Q: The target is a Dabb family protein from Saccharopolyspora: MKHRVHPQDGEVLMTLQHVVAFRFGNEPTDDQLAEMRAGIESLTTIGEARTIRFGPDLTGQRTRGYSHLLLMEFDDEQSLQRYQRDPVHQRFAAWIAAHDVTLLVFDYHLDDRTIIWPKD

The starting design is a 68-residue minibinder: GFVFFFSSDRNRAFLEFRGVSPEEAEAILEAAGYDVSEFEGDEDDYEAFYRFAAAYQRAERELRARAQ

Here is the predicted structure of the unmutated complex.
């Protein structure tokens, strides 16, 4: 059974995956990383994201200088848009810009067309 | 105008984190050769914000390099 994590009401859950990679212009201090983590934690108060995951790259290989990844799940594009307009997100975006952090952002749907299951 | 650009929570928070007033930010951009009207946009225009933030930080670095 390859779909054990999917919903019980029959169909693959339709979610929007919001993927953000972070590349620091200068190596961040421990204080800056703590500020960033606190800012990411504040995003939970907006109430739009189903899940938020954040952490450092493990291997340092083929990263092109990106060192951290943020993964968020939303119901749909309208939920993402409400999240992006929220004052808490606006303050986080301002922190990112003020600390010379480059973002790489992908948004895509997680559904039965984008899931590729391994062979048994 | 430019003053209204800094009225949004995002744009004002950026200046707060940089420790500069709107007037100081304008002076830095102009000293680096930017026309500050290039950065007009409303609060929904994240691309205008990102262009401003990138230009501002570049202007700061350029001015520091000239001072050395």
């Amino acid at each position: 059974m390859k779909h054990r994590v999917h919903p019980q009401d029959g169909e693959v859950l339709m979610t929007l995956q919001h993927v953000v990679a972070f590349r620091f212009g200068n190596e961040p201090t421990d204080d800056q990383l703590a500020e960033m983590r606190a800012g990411i934690e504040s995003l939970t108060t907006i109430g739009e994201a189903r899940t938020i995951r954040f952490g450092p790259d493990l291997t340092g290989q083929r990263t092109r200088g990106y060192s951290h990844l943020l993964l968020m799940e939303f119901d749909d594009e309208q939920s993402l848009q409400r999240y992006q307009r929220d004052p808490v997100h606006q303050r986080f975006a301002a922190w990112i810009a003020a600390h010379d952090v480059t973002l790489l952002v992908f948004d895509y749907h997680l559904d039965d067309r984008t899931i590729i299951w391994p062979k048994d | 105008g430019f003053v209204f650009f800094f009225s949004s929570d995002r744009n004002r928070a950026f200046l707060e984190f940089r420790g500069v007033s709107p007037e100081e930010a304008e002076a830095i951009l102009e000293a680096a050769g930017y026309d500050v009207s290039e950065f007009e946009g409303d609060e929904d225009d994240y691309e205008a914000f990102y262009r401003f933030a990138a230009a501002y930080q570049r202007a700061e670095r350029e001015l520091r390099a000239r001072a050395q």

How does it sit on the target?

A: Every structure and change in binding here is computed, not measured. The binder's first and third helices meet a largely helical stretch of the target, from Gln84 to Ala98. On the first helix, Arg10 rests against target Gln90, Ala13 and Glu16 meet target Arg91, and Phe14, Phe17 and Arg18 cover an alanine-rich patch. Asp44, in a loop, pairs with target Arg85, while Tyr46, Phe49 and Gln57 make the third helix's contacts. This design is the parent sequence until a variant with better predicted binding replaces it.

Q: Is weaker binding predicted for Arg10 to Glu with Phe49 to Met?

A: Yes, weaker binding is predicted. In the parent, Arg10 lies against target Gln90, and Phe49 covers target Ala94 and Ala97. The variant cannot be placed reliably, and the charge reversal cannot be separated from the loss of the ring.

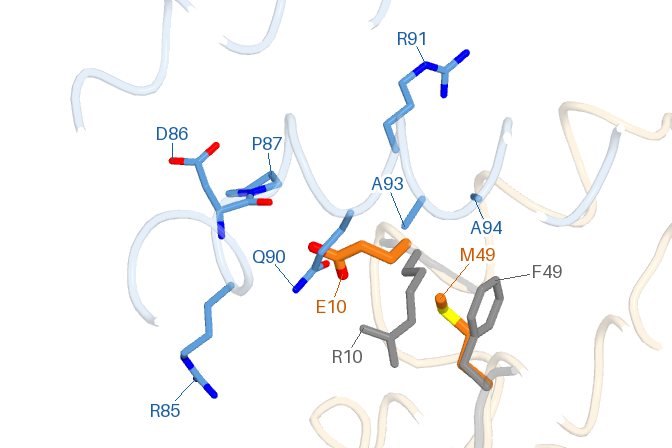
Arg10 to Glu and Phe49 to Met are overlaid on the parent's pose, with old side chains gray, new ones orange and target residues, including Gln90 and Ala94, blue. Throughout, dashed lines are the polar contacts of just the one model drawn; the text follows the consensus of the predictions, so the two can differ.

Q: Is Phe14 to Tyr with Tyr50 to Arg an improvement over the parent sequence?

A: No, it is a predicted step backward. Phe14 sits on target Ala94, Ala97 and Ala98, while Tyr50 only grazes target Ala93. Adding a hydroxyl and a charge may suit these methyl groups poorly, though there is no dependable pose to check.

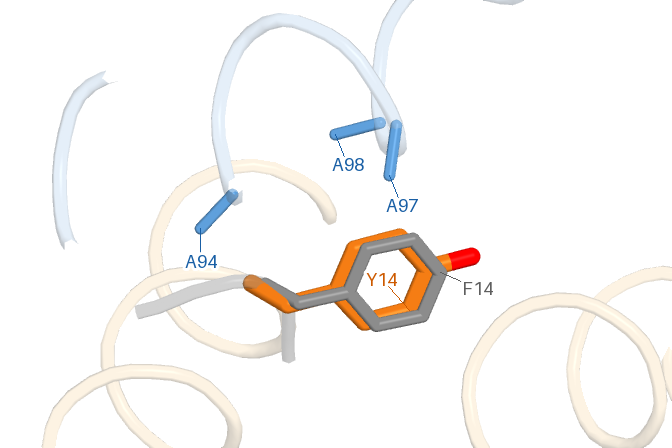
Phe14 to Tyr is shown beside target Ala94, Ala97 and Ala98.

Q: Does Glu16 to Lys with Phe17 to Ser weaken or strengthen the binder's modelled grip?

A: It weakens the predicted grip. Glu16 forms a salt bridge with target Arg91, and Phe17 spans target Arg91, Ala94, Trp95 and Ala98. The new contacts are uncertain, but lysine could repel the arginine, and serine is probably too small to replace the ring.

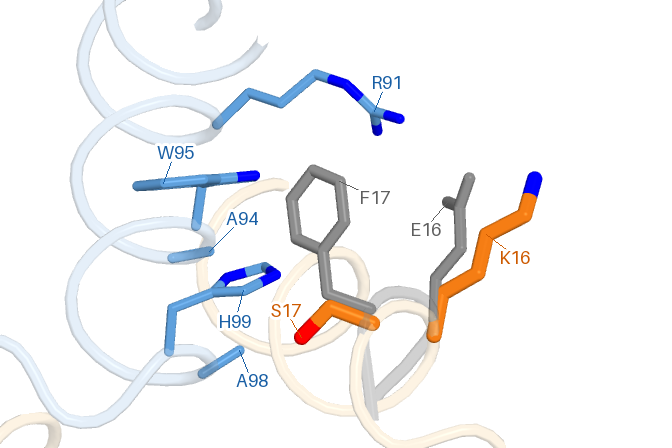
Glu16 to Lys and Phe17 to Ser are overlaid on the parent's pose near target Arg91 and Trp95.

Q: Is Asp9 to Asn with Arg18 to His predicted to bind less well?

A: Yes, poorer binding is expected. Asp9 brushes target Pro87 and Gln90, whereas Arg18 leans on target Ala98 and hydrogen-bonds to its backbone. Histidine may be too short for that bond, but the variant's placement is unresolved.

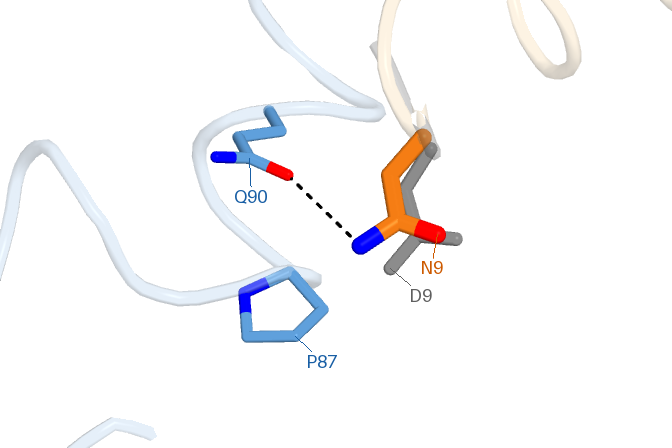
Asp9 to Asn appears beside target Pro87 and Gln90.

Q: Does Ala13 to Thr with Tyr46 to Phe improve on the parent?

A: No, it is a computed setback. Ala13 fits against target Arg91, and Tyr46 hydrogen-bonds to target His89 and the Gln84 backbone. No trustworthy pose emerges; threonine's extra bulk or the missing tyrosine hydroxyl could be responsible.

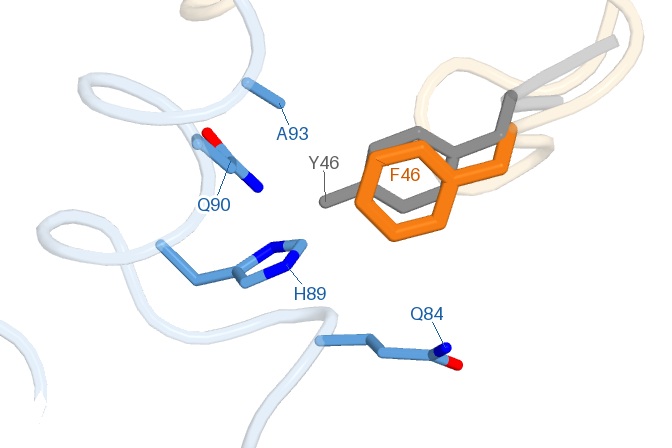
Tyr46 to Phe is shown with target Gln84 and His89.

Q: What does Asp9 to Glu with Asp44 to Tyr do to the predicted grip?

A: It strengthens the modelled grip, and this variant becomes the parent sequence. Where Asp9 hardly reached the target, Glu9 rests on target Gln90, makes a backbone hydrogen bond with it and forms a salt bridge with target Arg91, plausibly thanks to its extra methylene. Tyr44 stays against target Arg85 but gives up the salt bridge. Elsewhere, Tyr46 gains contact with target Ala93 and Phe14 loses contact with target Ala94. Neither mutation can take sole credit.

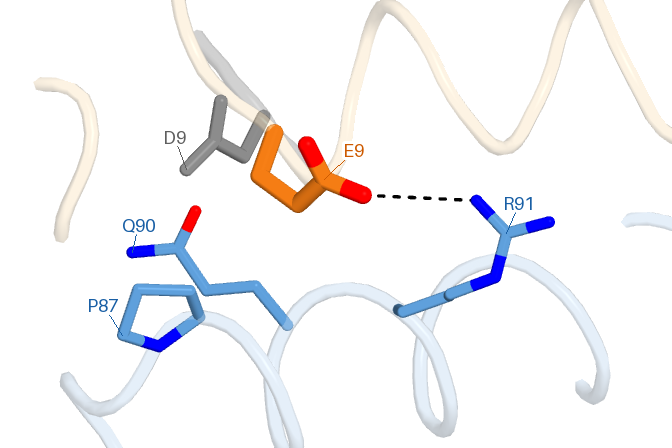
Asp9 to Glu appears with target Pro87, Gln90 and Arg91.

Q: Would Phe14 to Val with Phe49 to Leu be expected to bind less well than this new parent?

A: Yes, much weaker binding is expected. The two rings together cover target Ala94, Ala97 and Ala98. Smaller hydrophobic side chains may fail to reach such short residues, although the variant has no reliable pose.

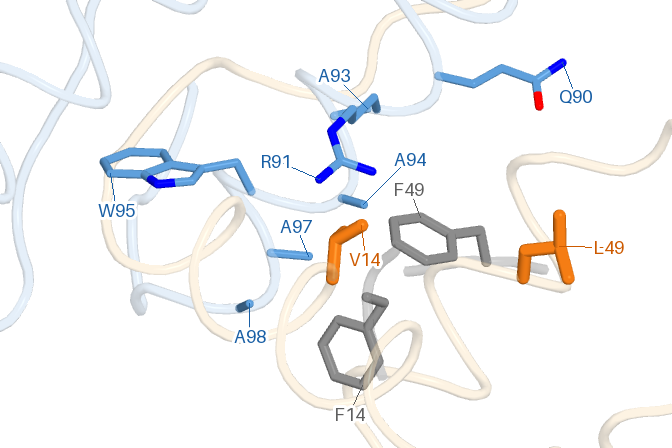
Phe14 to Val and Phe49 to Leu are overlaid on the parent's pose near target Ala94, Ala97 and Ala98.

Q: Is Ala13 to Val with Tyr50 to Met an improvement?

A: No, it is a large predicted step backward. Ala13 touches target Arg91, and Tyr50 skims target Ala93, Ala97 and Leu103. The new arrangement is uncertain. Valine, branched like threonine, may crowd position 13, but neither replacement comes alone.

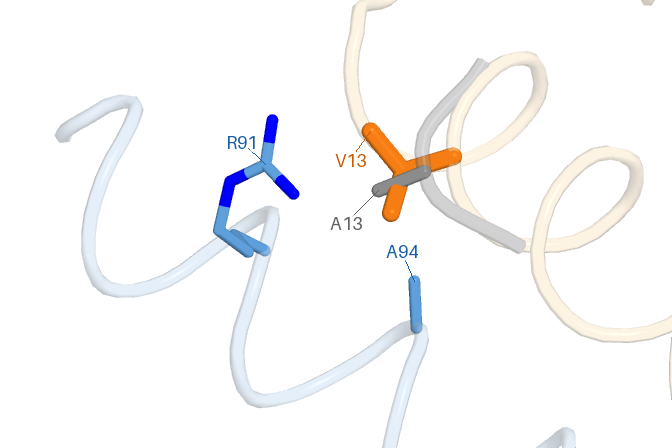
Ala13 to Val is shown beside target Arg91 and Ala94.

Q: Does Glu43 to Ile with Tyr46 to Phe loosen or tighten the modelled grip?

A: It loosens the predicted grip. Glu43, in the loop, grazes target Gln90, while Ile43 makes no lasting contact. Phe46 still lies against target Gln84 and His89 but loses both hydrogen bonds and the contact with target Ala93, although Arg10 now reaches target Ala94. Both variants lacking this hydroxyl fare worse, which suggests that it matters without isolating it.

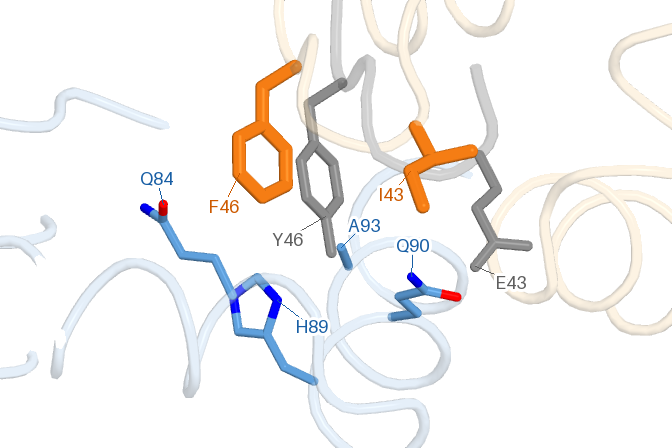
Glu43 to Ile and Tyr46 to Phe appear with target Gln84, His89 and Gln90.

Q: Is Glu9 to Thr alone expected to bind less well than the parent sequence?

A: Yes, computed binding declines. Thr9 touches target Pro87 and Gln90 but lacks the backbone hydrogen bond and the salt bridge to target Arg91. Arg10 also loses its backbone hydrogen bond with target Gln90, and Phe17 leaves target Ala98. Position 9 seems to need both reach and negative charge.

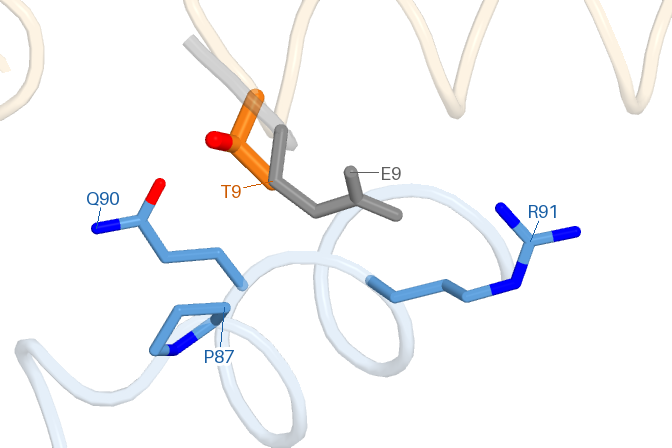
Glu9 to Thr is shown with target Pro87, Gln90 and Arg91.

Q: Is Glu9 to His with Ala13 to Gln an improvement?

A: No, it is a large predicted setback. Both original residues contact target Arg91. Histidine removes the salt bridge's negative charge and glutamine adds bulk, so either might explain why no convincing complex emerges.

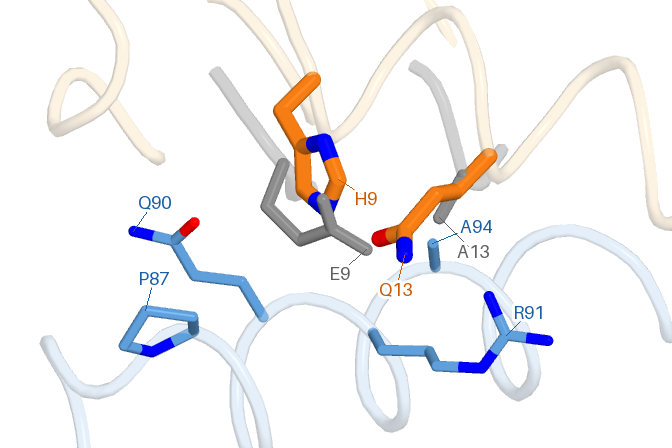
Glu9 to His and Ala13 to Gln appear near target Gln90 and Arg91.

Q: Does Glu9 to Gln with Tyr44 to Arg weaken or strengthen the predicted grip?

A: It weakens the modelled grip. Gln9 has glutamate's length without its charge and only brushes target Pro87 and Gln90. Arg44 loses contact with target Arg85, perhaps through repulsion. Arg10's bond to target Gln90 also goes, as does the packing of Phe17 on target Ala98 and Tyr46 on target Gln84.

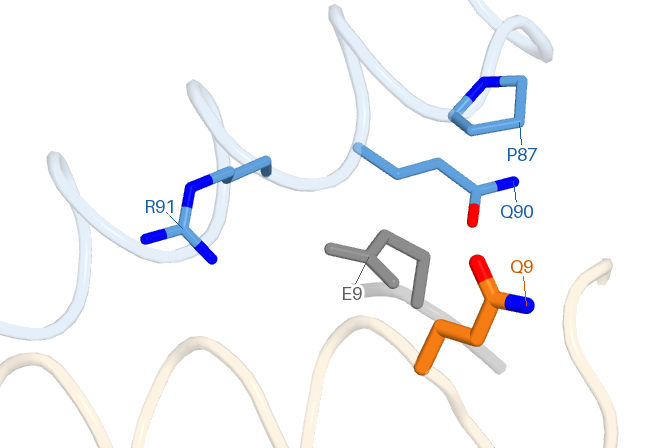
Glu9 to Gln appears beside target Pro87, Gln90 and Arg91.

Q: Is Arg12 to Glu with Arg18 to Trp predicted to bind less well?

A: Yes, far weaker binding is expected. Arg12 has no consistent target contact, but Arg18 bonds to the backbone of target Ala98. A rigid indole may not reproduce that bond, though the variant cannot be placed with confidence.

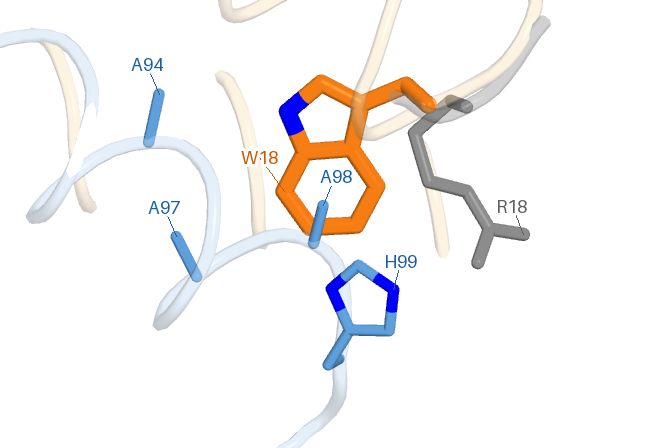
Arg18 to Trp is overlaid on the parent's pose near target Ala98 and His99.

Q: Does Phe49 to Tyr improve on the parent sequence?

A: No, predicted binding falls sharply. Phe49 lies on target Ala94 and Ala97, and the only addition is a hydroxyl. With no dependable pose, one inference is that this nonpolar spot offers it neither room nor a partner.

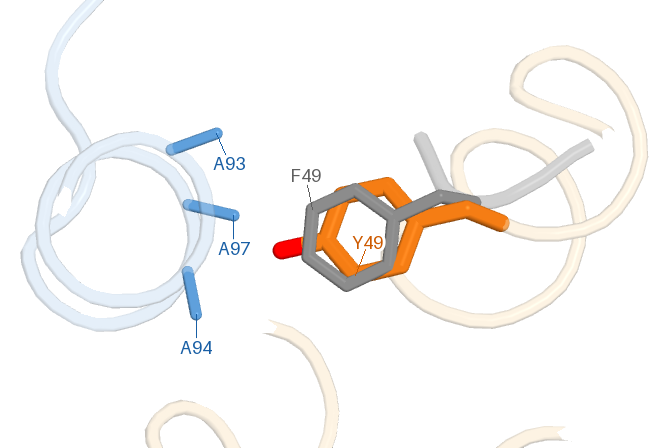
Phe49 to Tyr is overlaid on the parent's pose near target Ala94 and Ala97.

Q: How does Asn11 to Met with Gln57 to Met affect the modelled grip?

A: It strengthens the predicted grip, and both mutations join the parent sequence. Position 11 has no lasting target contact before or after. Gln57's hydrogen bonds to target Asp100 and the Ala97 backbone give way to Met57 resting on target Ala98. Arg10 now touches target Ala93, while Tyr46 loses packing against target His89 and Ala93. Nonpolar contact may suit the alanine patch, but Met11 could also help by favoring the binder's helix.

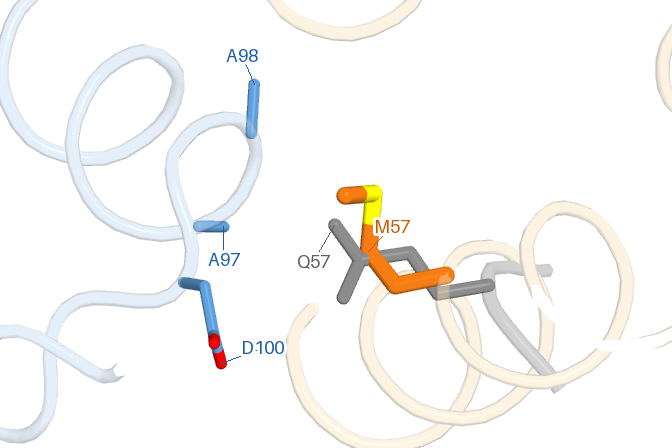
Gln57 to Met is shown with target Ala97, Ala98 and Asp100.

Q: Is weaker binding expected from Phe14 to Tyr on its own?

A: Yes, much weaker binding is predicted. Phe14 covers target Ala97 and Ala98, and the variant has no settled pose. This time the hydroxyl is the only change, suggesting that burying a polar group here is costly.

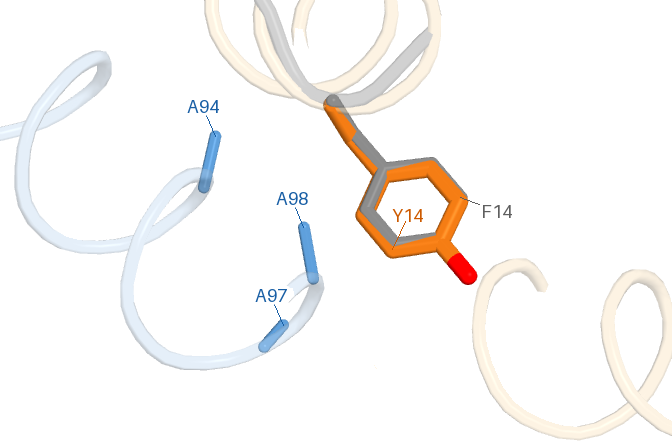
Phe14 to Tyr appears near target Ala94, Ala97 and Ala98.

Q: Is Arg10 to Leu an improvement?

A: Yes, it is a large predicted improvement and becomes the parent sequence. Leu10 stays against target Gln90, without arginine's backbone hydrogen bond there or its contact with target Ala93. Meanwhile, Glu43 gains a backbone hydrogen bond with target Gln90, and Tyr46 settles back against target His89 and Ala93. A compact nonpolar side chain may let these neighbors seat better.

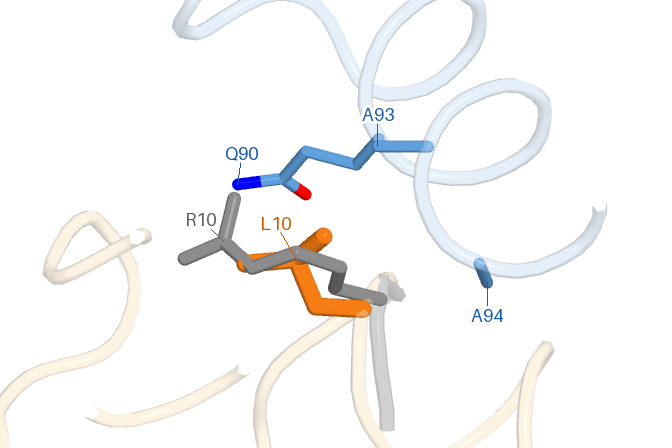
Arg10 to Leu is shown beside target Gln90, Ala93 and Ala94.

Q: Does Arg18 to Phe weaken or strengthen the predicted grip?

A: It greatly weakens the computed grip. Phe18 still touches target Ala98, but its ring cannot donate the hydrogen bond to that backbone. This loss apparently outweighs the relief of a like-charge approach between binder Arg12 and target Arg91.

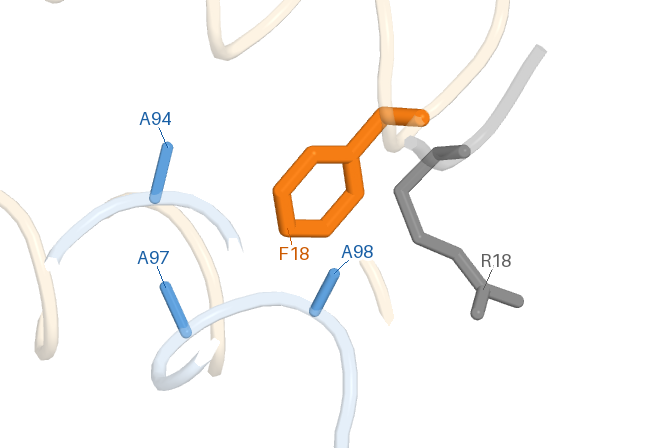
Arg18 to Phe appears with target Ala94, Ala97 and Ala98.

Q: Which design is best overall?

A: The one carrying Asp9 to Glu, Arg10 to Leu, Asn11 to Met, Asp44 to Tyr and Gln57 to Met. It has a confidently modelled interface and is predicted to bind far better than the start: GFVFFFSSELMRAFLEFRGVSPEEAEAILEAAGYDVSEFEGDEYDYEAFYRFAAAYMRAERELRARAQ

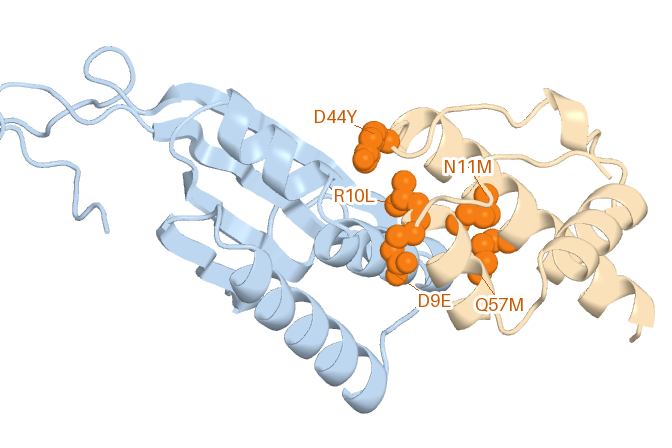
The final complex shows the target in pale blue and the binder in pale orange, with mutated side chains as orange spheres.

Q: What does this target want from a binder?

A: The predictions favor nonpolar cover for target Ala94, Ala97 and Ala98, supplied by binder Phe14, Phe17, Phe49 and Met57, with Tyr50 alongside. Around target Gln90 and Arg91, they favor leucine at binder position 10, glutamates at 9 and 16, and probably a small residue at 13. At the edges, they favor side chains that both pack and hydrogen-bond: Arg18 to the backbone of target Ala98, and Tyr46 to target His89 and the Gln84 backbone. Nearby, Tyr44 rests on target Arg85.

Single mutations argue against a ring hydroxyl at binder position 14 or 49, a short neutral residue at 9, and phenylalanine at 18. Paired mutations suggest, less firmly, avoiding smaller replacements for the phenylalanines, extra bulk at 13, loss of the Tyr46 hydroxyl, and positive charges facing the target's arginines.